# Mutations in a minibinder against a DUF4351 domain-containing protein

The target was a DUF4351 domain-containing protein from Clostridiaceae.

Target sequence: MTTRDINEIIDKIENTYPEGSEVAMTLAEKLRQEGIEKGIEKGIEKGREEGETKALIKTAIKLLTRKFGILPEELKMKISKLDTTTLEVIIEGILDYKSLEDVKKYIQ

Starting binder: SNTANLSDSEKLRLIIRKLKAAALIAAALEVALKVGSSLTKEEIRRARRAVREQKEEAERLMDEL

No binder described here was made or assayed, and all structures and binding effects are computed predictions.

## 1. Binder positions 23 and 35

The first candidate changed alanine 23 to valine and valine 35 to phenylalanine, both in helix 1. Ala23 lay against target Gly51 and Glu52, and Val35 against target Ile40. The candidate was predicted to perform like the starting binder, which remained the parent. Val23 also reached target Arg48 and Phe35 kept Ile40, but contacts lost elsewhere may have offset any gain.

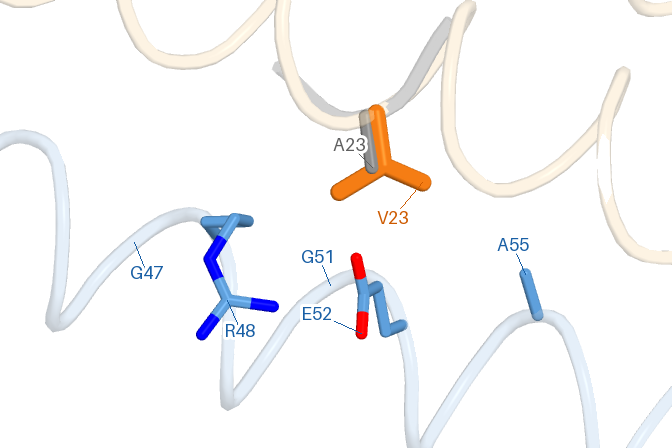
Alanine 23 to valine near target Arg48, Gly51 and Glu52, with the old side chain gray, the new one orange and target residues blue. In every panel, a dashed line is a polar contact in that particular model; some don't hold up in repeat predictions, and the text doesn't count them.

## 2. Binder position 13

Arginine 13, which rested against target Glu92, was changed to proline. Introducing this mutation kept predicted affinity about level, and the parent stayed. Pro13 only grazed Glu92, suggesting that the arginine contact contributed little.

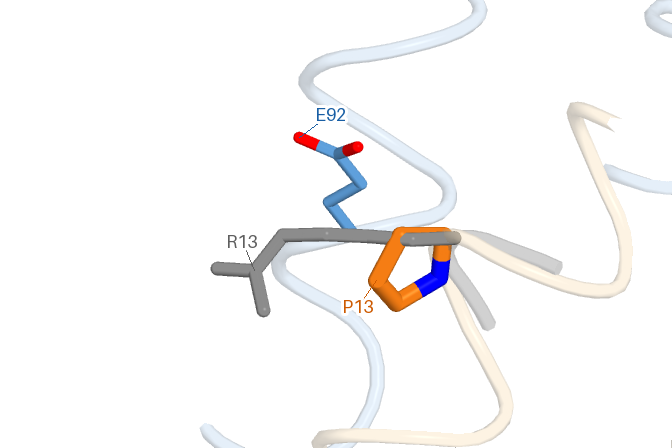
Arginine 13 to proline beside target Glu92.

## 3. Binder position 27

Alanine 27, seated against target Ile44, Gly47 and Arg48, was changed to tyrosine. The variant was predicted to engage the target less strongly than the parent and was dropped. Tyr27 could not be placed reliably. An aromatic ring probably lacked room where the helix approached a target glycine so closely.

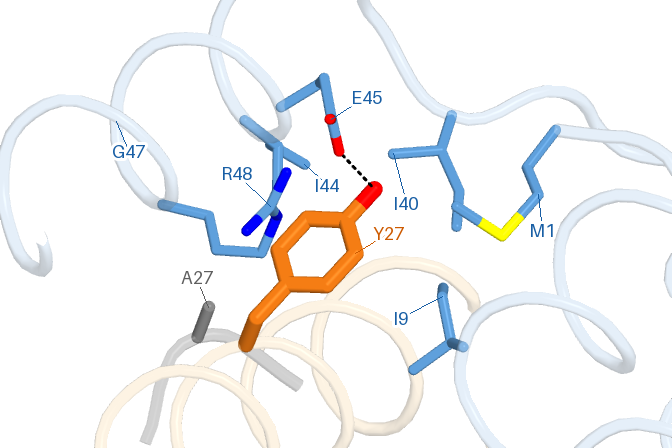
Alanine 27 to tyrosine near target Ile44, Gly47 and Arg48.

## 4. Binder positions 28 and 43

This candidate changed alanine 28 to valine and, in helix 2, glutamate 43 to isoleucine. Ala28 touched target Leu27, and Glu43 formed a salt bridge with target Lys30. The candidate outperformed the parent in prediction and replaced it. Val28 added target Ile44, while Ile43 traded the bridge for target Thr26 and Leu27. Greater hydrophobic burial may have helped, but neither mutation was isolated.

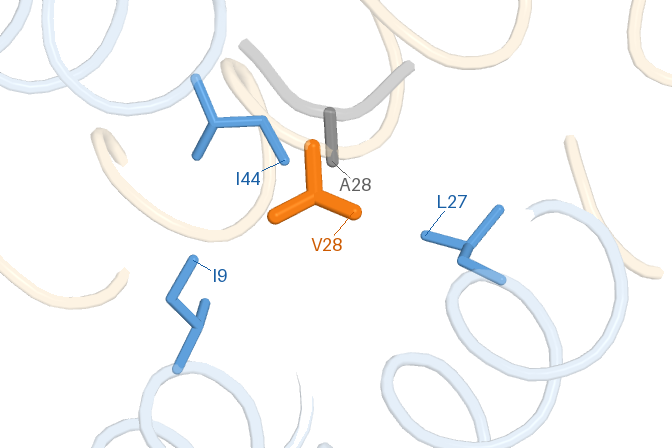
Alanine 28 to valine near target Leu27 and Ile44.

## 5. Binder position 24

Leucine 24, which contacted target Ile13 and Arg48, was changed to tryptophan. The mutation raised predicted affinity and was carried forward. Trp24 kept both partners and added target Ile9, Lys12, Tyr17 and Ile44. The broad indole probably filled more of the space between target helices, outweighing contacts lost at binder Ala23 and Val31.

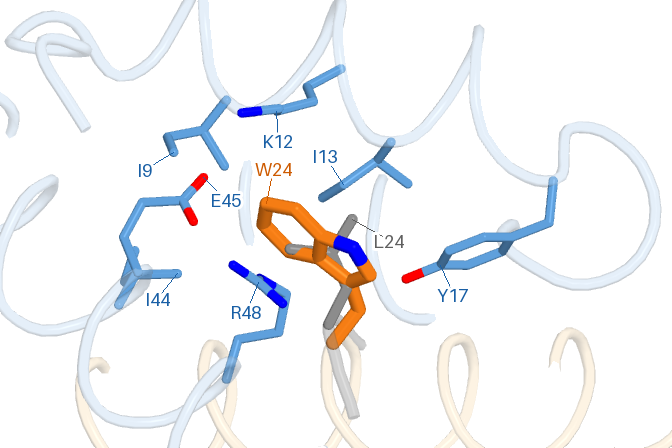
Leucine 24 to tryptophan among target Ile9, Lys12, Ile13, Tyr17, Ile44 and Arg48.

## 6. Binder positions 16 and 29

Isoleucine 16 was changed to valine and leucine 29 to isoleucine. Ile16 met target Leu56, Glu88, Ile91 and Glu92, and Leu29 met target Leu27. The variant bound less strongly than the parent in the model and was discarded. Val16 lost Glu92, and both Ile29 and binder Leu39 lost packing with Leu27. Either mutation could have loosened the fit.

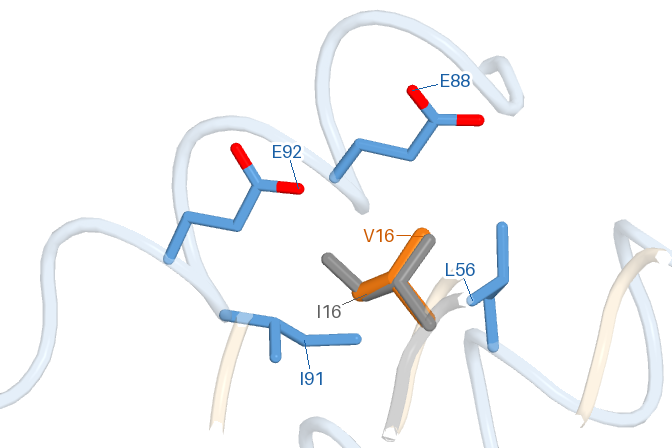
Isoleucine 16 to valine near target Leu56, Glu88, Ile91 and Glu92.

## 7. Binder positions 8 and 25

This candidate changed aspartate 8 to glutamate and isoleucine 25 to leucine. Asp8 touched target Leu95, while Ile25 skimmed a surface including target Val23, Ala24 and Leu27. It was predicted to underperform the parent, which was retained. Glu8 kept Leu95 and Leu25 settled against Ala24, so the contacts did not explain the decline.

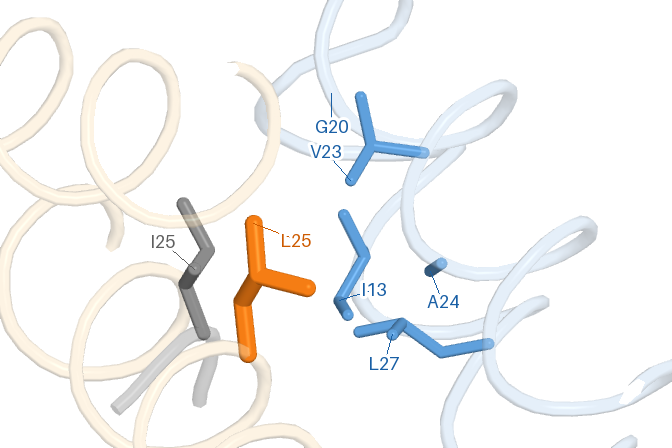
Isoleucine 25 to leucine near target Val23, Ala24 and Leu27.

## 8. Binder positions 37 and 39

In the loop between the helices, serine 37 was changed to aspartate and leucine 39 to isoleucine. Ser37 hydrogen-bonded to target Glu34, and Leu39 leaned on target Leu27 and Lys30. The mutations sharply lowered predicted affinity and were not kept. Asp37 and Ile39 made only marginal contact with Glu34 and Lys30, respectively. Repulsion between carboxylates, a poorly fitting branched side chain, or both may have been responsible.

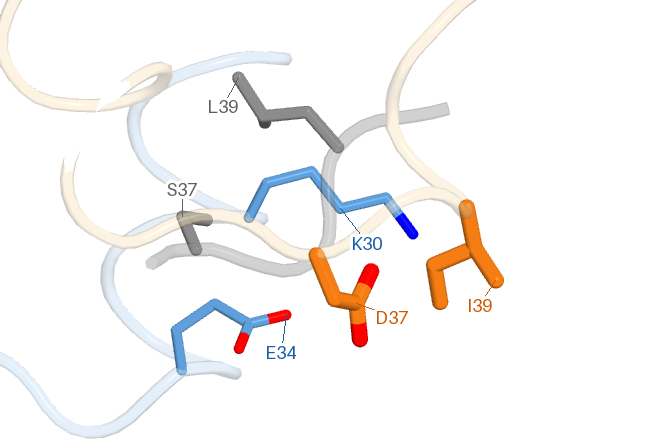
Leucine 39 to isoleucine and serine 37 to aspartate near target Lys30 and Glu34, with the old binder laid onto the new pose.

## 9. Binder positions 24 and 62

Tryptophan 24 was changed to isoleucine and methionine 62 to isoleucine. Trp24 spanned its pocket between target helices, while Met62 touched target Thr59 and Leu63, with a backbone hydrogen bond to target Arg66. The variant was predicted to engage the target about as strongly as the parent, which stayed. Ile24 held only target Ile13, Tyr17 and Arg48, and Ile62 shifted to target Lys62 while keeping the hydrogen bond. Either isoleucine suited position 24 despite its size, or the second mutation compensated.

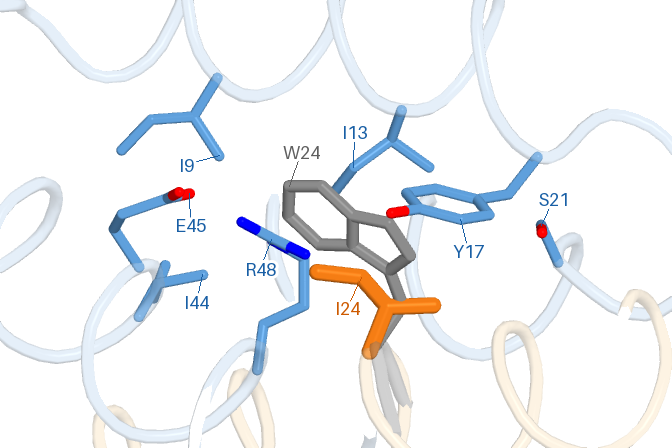
Tryptophan 24 to isoleucine near target Ile13, Tyr17 and Arg48.

## 10. Binder position 15

Isoleucine 15, in glancing contact with target Thr59, was changed to asparagine. The candidate fell short of the parent in prediction and was set aside. Asn15 remained peripheral, but binder Leu19 lost its contact with Thr59. The isoleucine may have supported neighbouring hydrophobic packing.

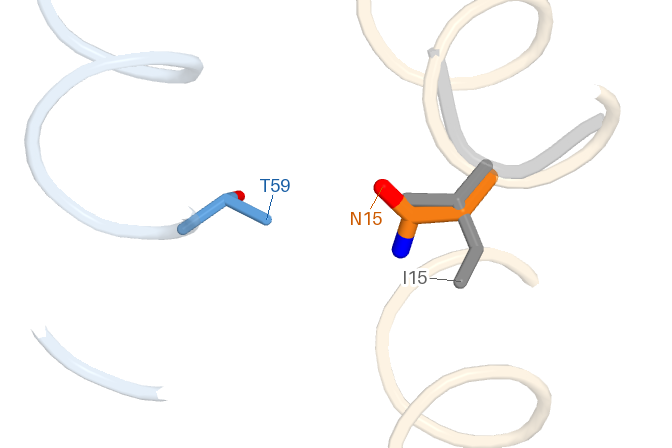
Isoleucine 15 to asparagine beside target Thr59.

## 11. Binder positions 19 and 65

Leucine 19 was changed to arginine and the terminal leucine 65 to methionine. Leu19 lay against target Ala55 and Thr59, while Leu65 brushed target Leu63 and Arg66. The mutations greatly reduced predicted affinity, and the parent was retained. Arg19 touched Ala55 and target Leu56 and hydrogen-bonded to Thr59, whereas Met65 only grazed target Leu95. Burying a charge on a largely nonpolar patch was a plausible cost, although it was not isolated.

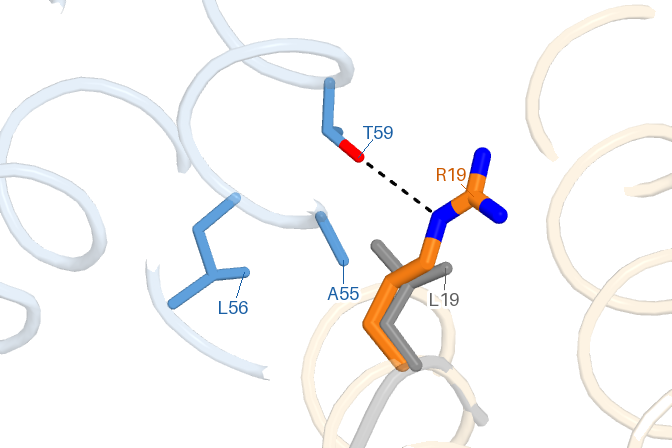
Leucine 19 to arginine near target Ala55, Leu56 and Thr59.

## 12. Binder position 20

Lysine 20, which touched target Glu52 and formed a salt bridge with target Glu88, was changed to isoleucine. The variant was predicted to bind far less strongly than the parent and was dropped. Ile20 contacted Glu52 and target Thr16, but the bridge was gone. This acidic site probably needed a compensating positive charge.

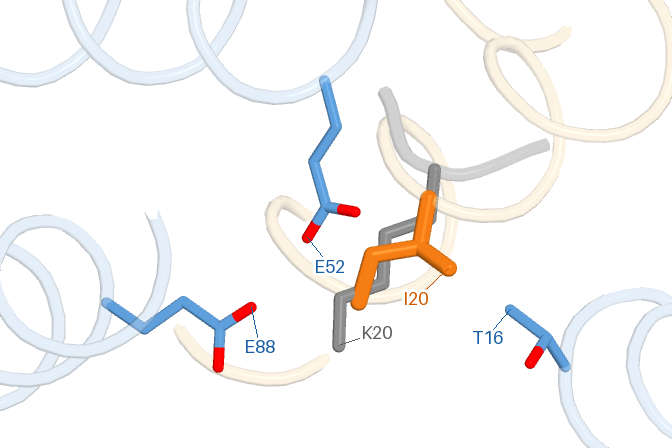
Lysine 20 to isoleucine near target Thr16, Glu52 and Glu88.

## 13. Binder positions 20 and 24

This candidate paired lysine 20 to isoleucine with tryptophan 24 to glycine, replacing both the partner of target Glu88 and the ring beside target Ile13. Its predicted performance was far below the parent's, and it was discarded. Ile20 touched only target Glu52, Gly24 left the pocket nearly empty, and binder Val28 lost target Ile44. Because Ile20 alone had caused a large decline, the cost of glycine could not be separated.

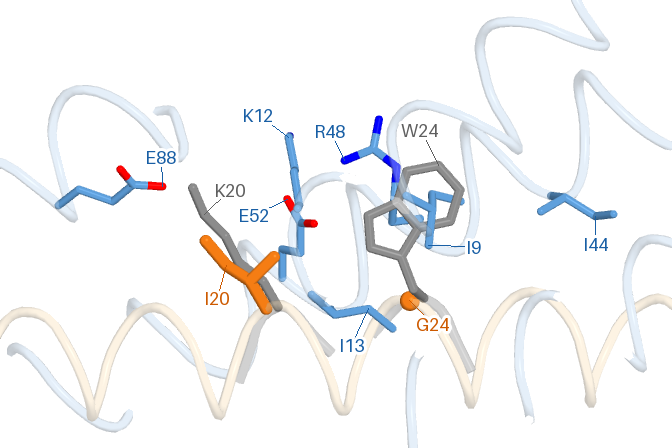
Tryptophan 24 to glycine and lysine 20 to isoleucine near target Ile13, Arg48, Glu52 and Glu88.

## 14. Binder positions 13 and 43

Arginine 13 was changed to proline and isoleucine 43 back to glutamate. In the parent, these residues touched target Glu92 and Lys30, respectively. The mutations greatly raised predicted affinity, and the candidate became the parent. Glu43 restored the salt bridge to Lys30, while Pro13 scarcely reached Glu92. Binder Leu14 and Arg17 gained target Tyr17, and binder Lys20 gained target Thr16. Proline's earlier neutrality pointed toward the bridge, but that comparison used a different parent, so the credit remained uncertain.

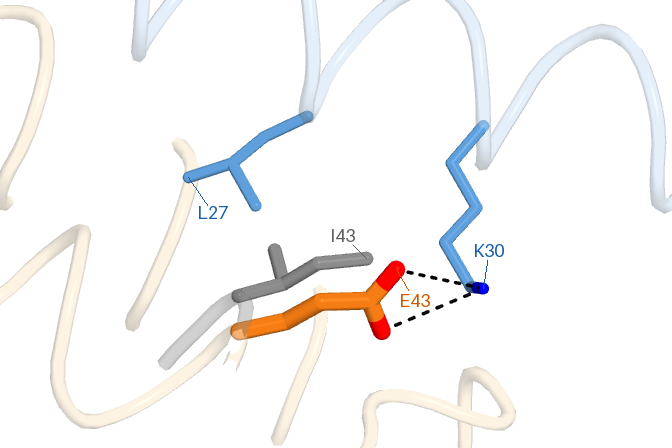
Isoleucine 43 to glutamate near target Leu27 and Lys30.

## 15. Binder positions 24 and 54

Tryptophan 24 was changed to leucine and glutamine 54 to histidine. Trp24 now also hydrogen-bonded to target Thr16, and Gln54 lay against target Gly20. The variant engaged the target less strongly in the model, so the parent stayed. His54 kept Gly20, but Leu24 touched only target Ile13, Ala24 and Arg48. Reduced pocket filling was consistent with the earlier leucine comparison, although histidine may have contributed.

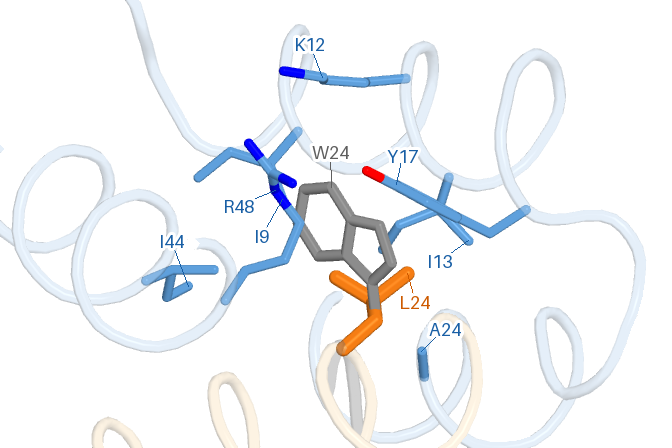
Tryptophan 24 to leucine near target Ile13, Ala24 and Arg48.

## 16. Binder position 8

Aspartate 8, beside target Leu95, was changed to methionine. The candidate was predicted to underperform the parent and was not kept. Met8 still touched Leu95, while distant contacts with target Thr16 and Tyr17 rearranged, including loss of the hydrogen bond from binder Trp24. The local contacts offered no explanation.

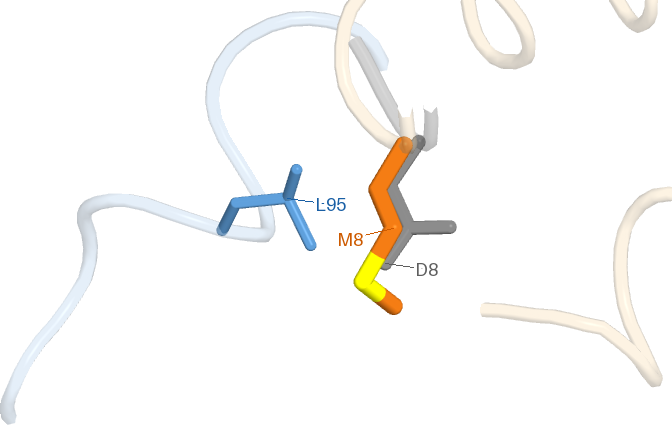
Aspartate 8 to methionine beside target Leu95.

## 17. Binder position 39

Leucine 39, the loop residue against target Leu27 and Lys30, was changed to phenylalanine. The mutation sharply lowered predicted affinity and was dropped. Phe39 added target Leu31, but binder Leu14, Arg17 and Lys20 lost contacts with target Tyr17 or Thr16. Together with the isoleucine variant, this suggested that leucine's shape mattered more than hydrophobicity alone.

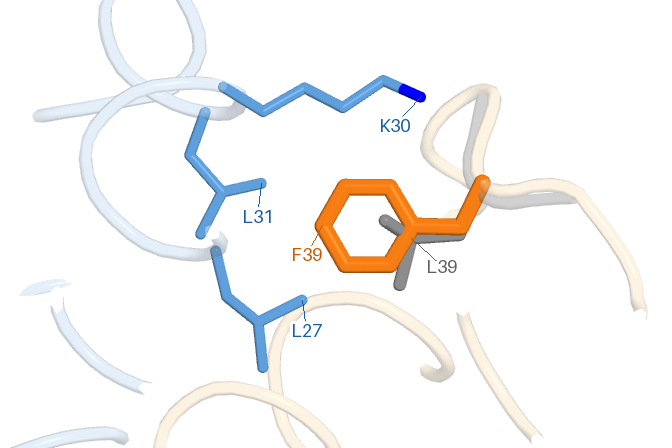
Leucine 39 to phenylalanine near target Leu27, Lys30 and Leu31.

## Final design and target preferences

Candidate 14 was the best overall, differing from the start by Pro13, Trp24 and Val28. It was predicted to bind far better than the starting binder, with a confidently modelled interface.

Final binder: SNTANLSDSEKLPLIIRKLKAAAWIAAVLEVALKVGSSLTKEEIRRARRAVREQKEEAERLMDEL

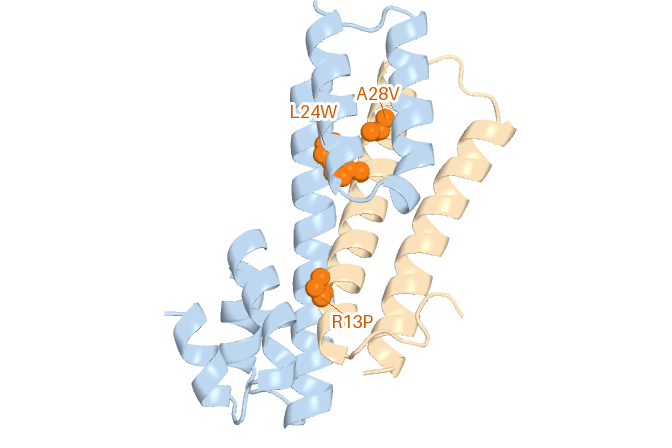
The final complex, with the target pale blue, the binder pale orange and side chains that differ from the start as orange spheres.

The predictions favored a hydrophobic face on binder helix 1, with Ile16 near target Leu56 and Ile91, Leu19 on target Ala55 and Thr59, and Val28 between target Leu27 and Ile44. These positions were varied only in pairs. Binder position 24 preferred tryptophan to leucine, though isoleucine remained possible, whereas position 27 favored a small side chain.

They also favored complementary polar groups, most clearly binder Lys20 against target Glu88, and more tentatively binder Glu43 against target Lys30 and binder Ser37 against target Glu34. Binder Asp8, Ile15 and Leu39 were best retained. The changes to avoid were loss of the charge at 20, aromatic rings at 27 or 39 and, less certainly, a positive charge at 19 or a negative one at 37.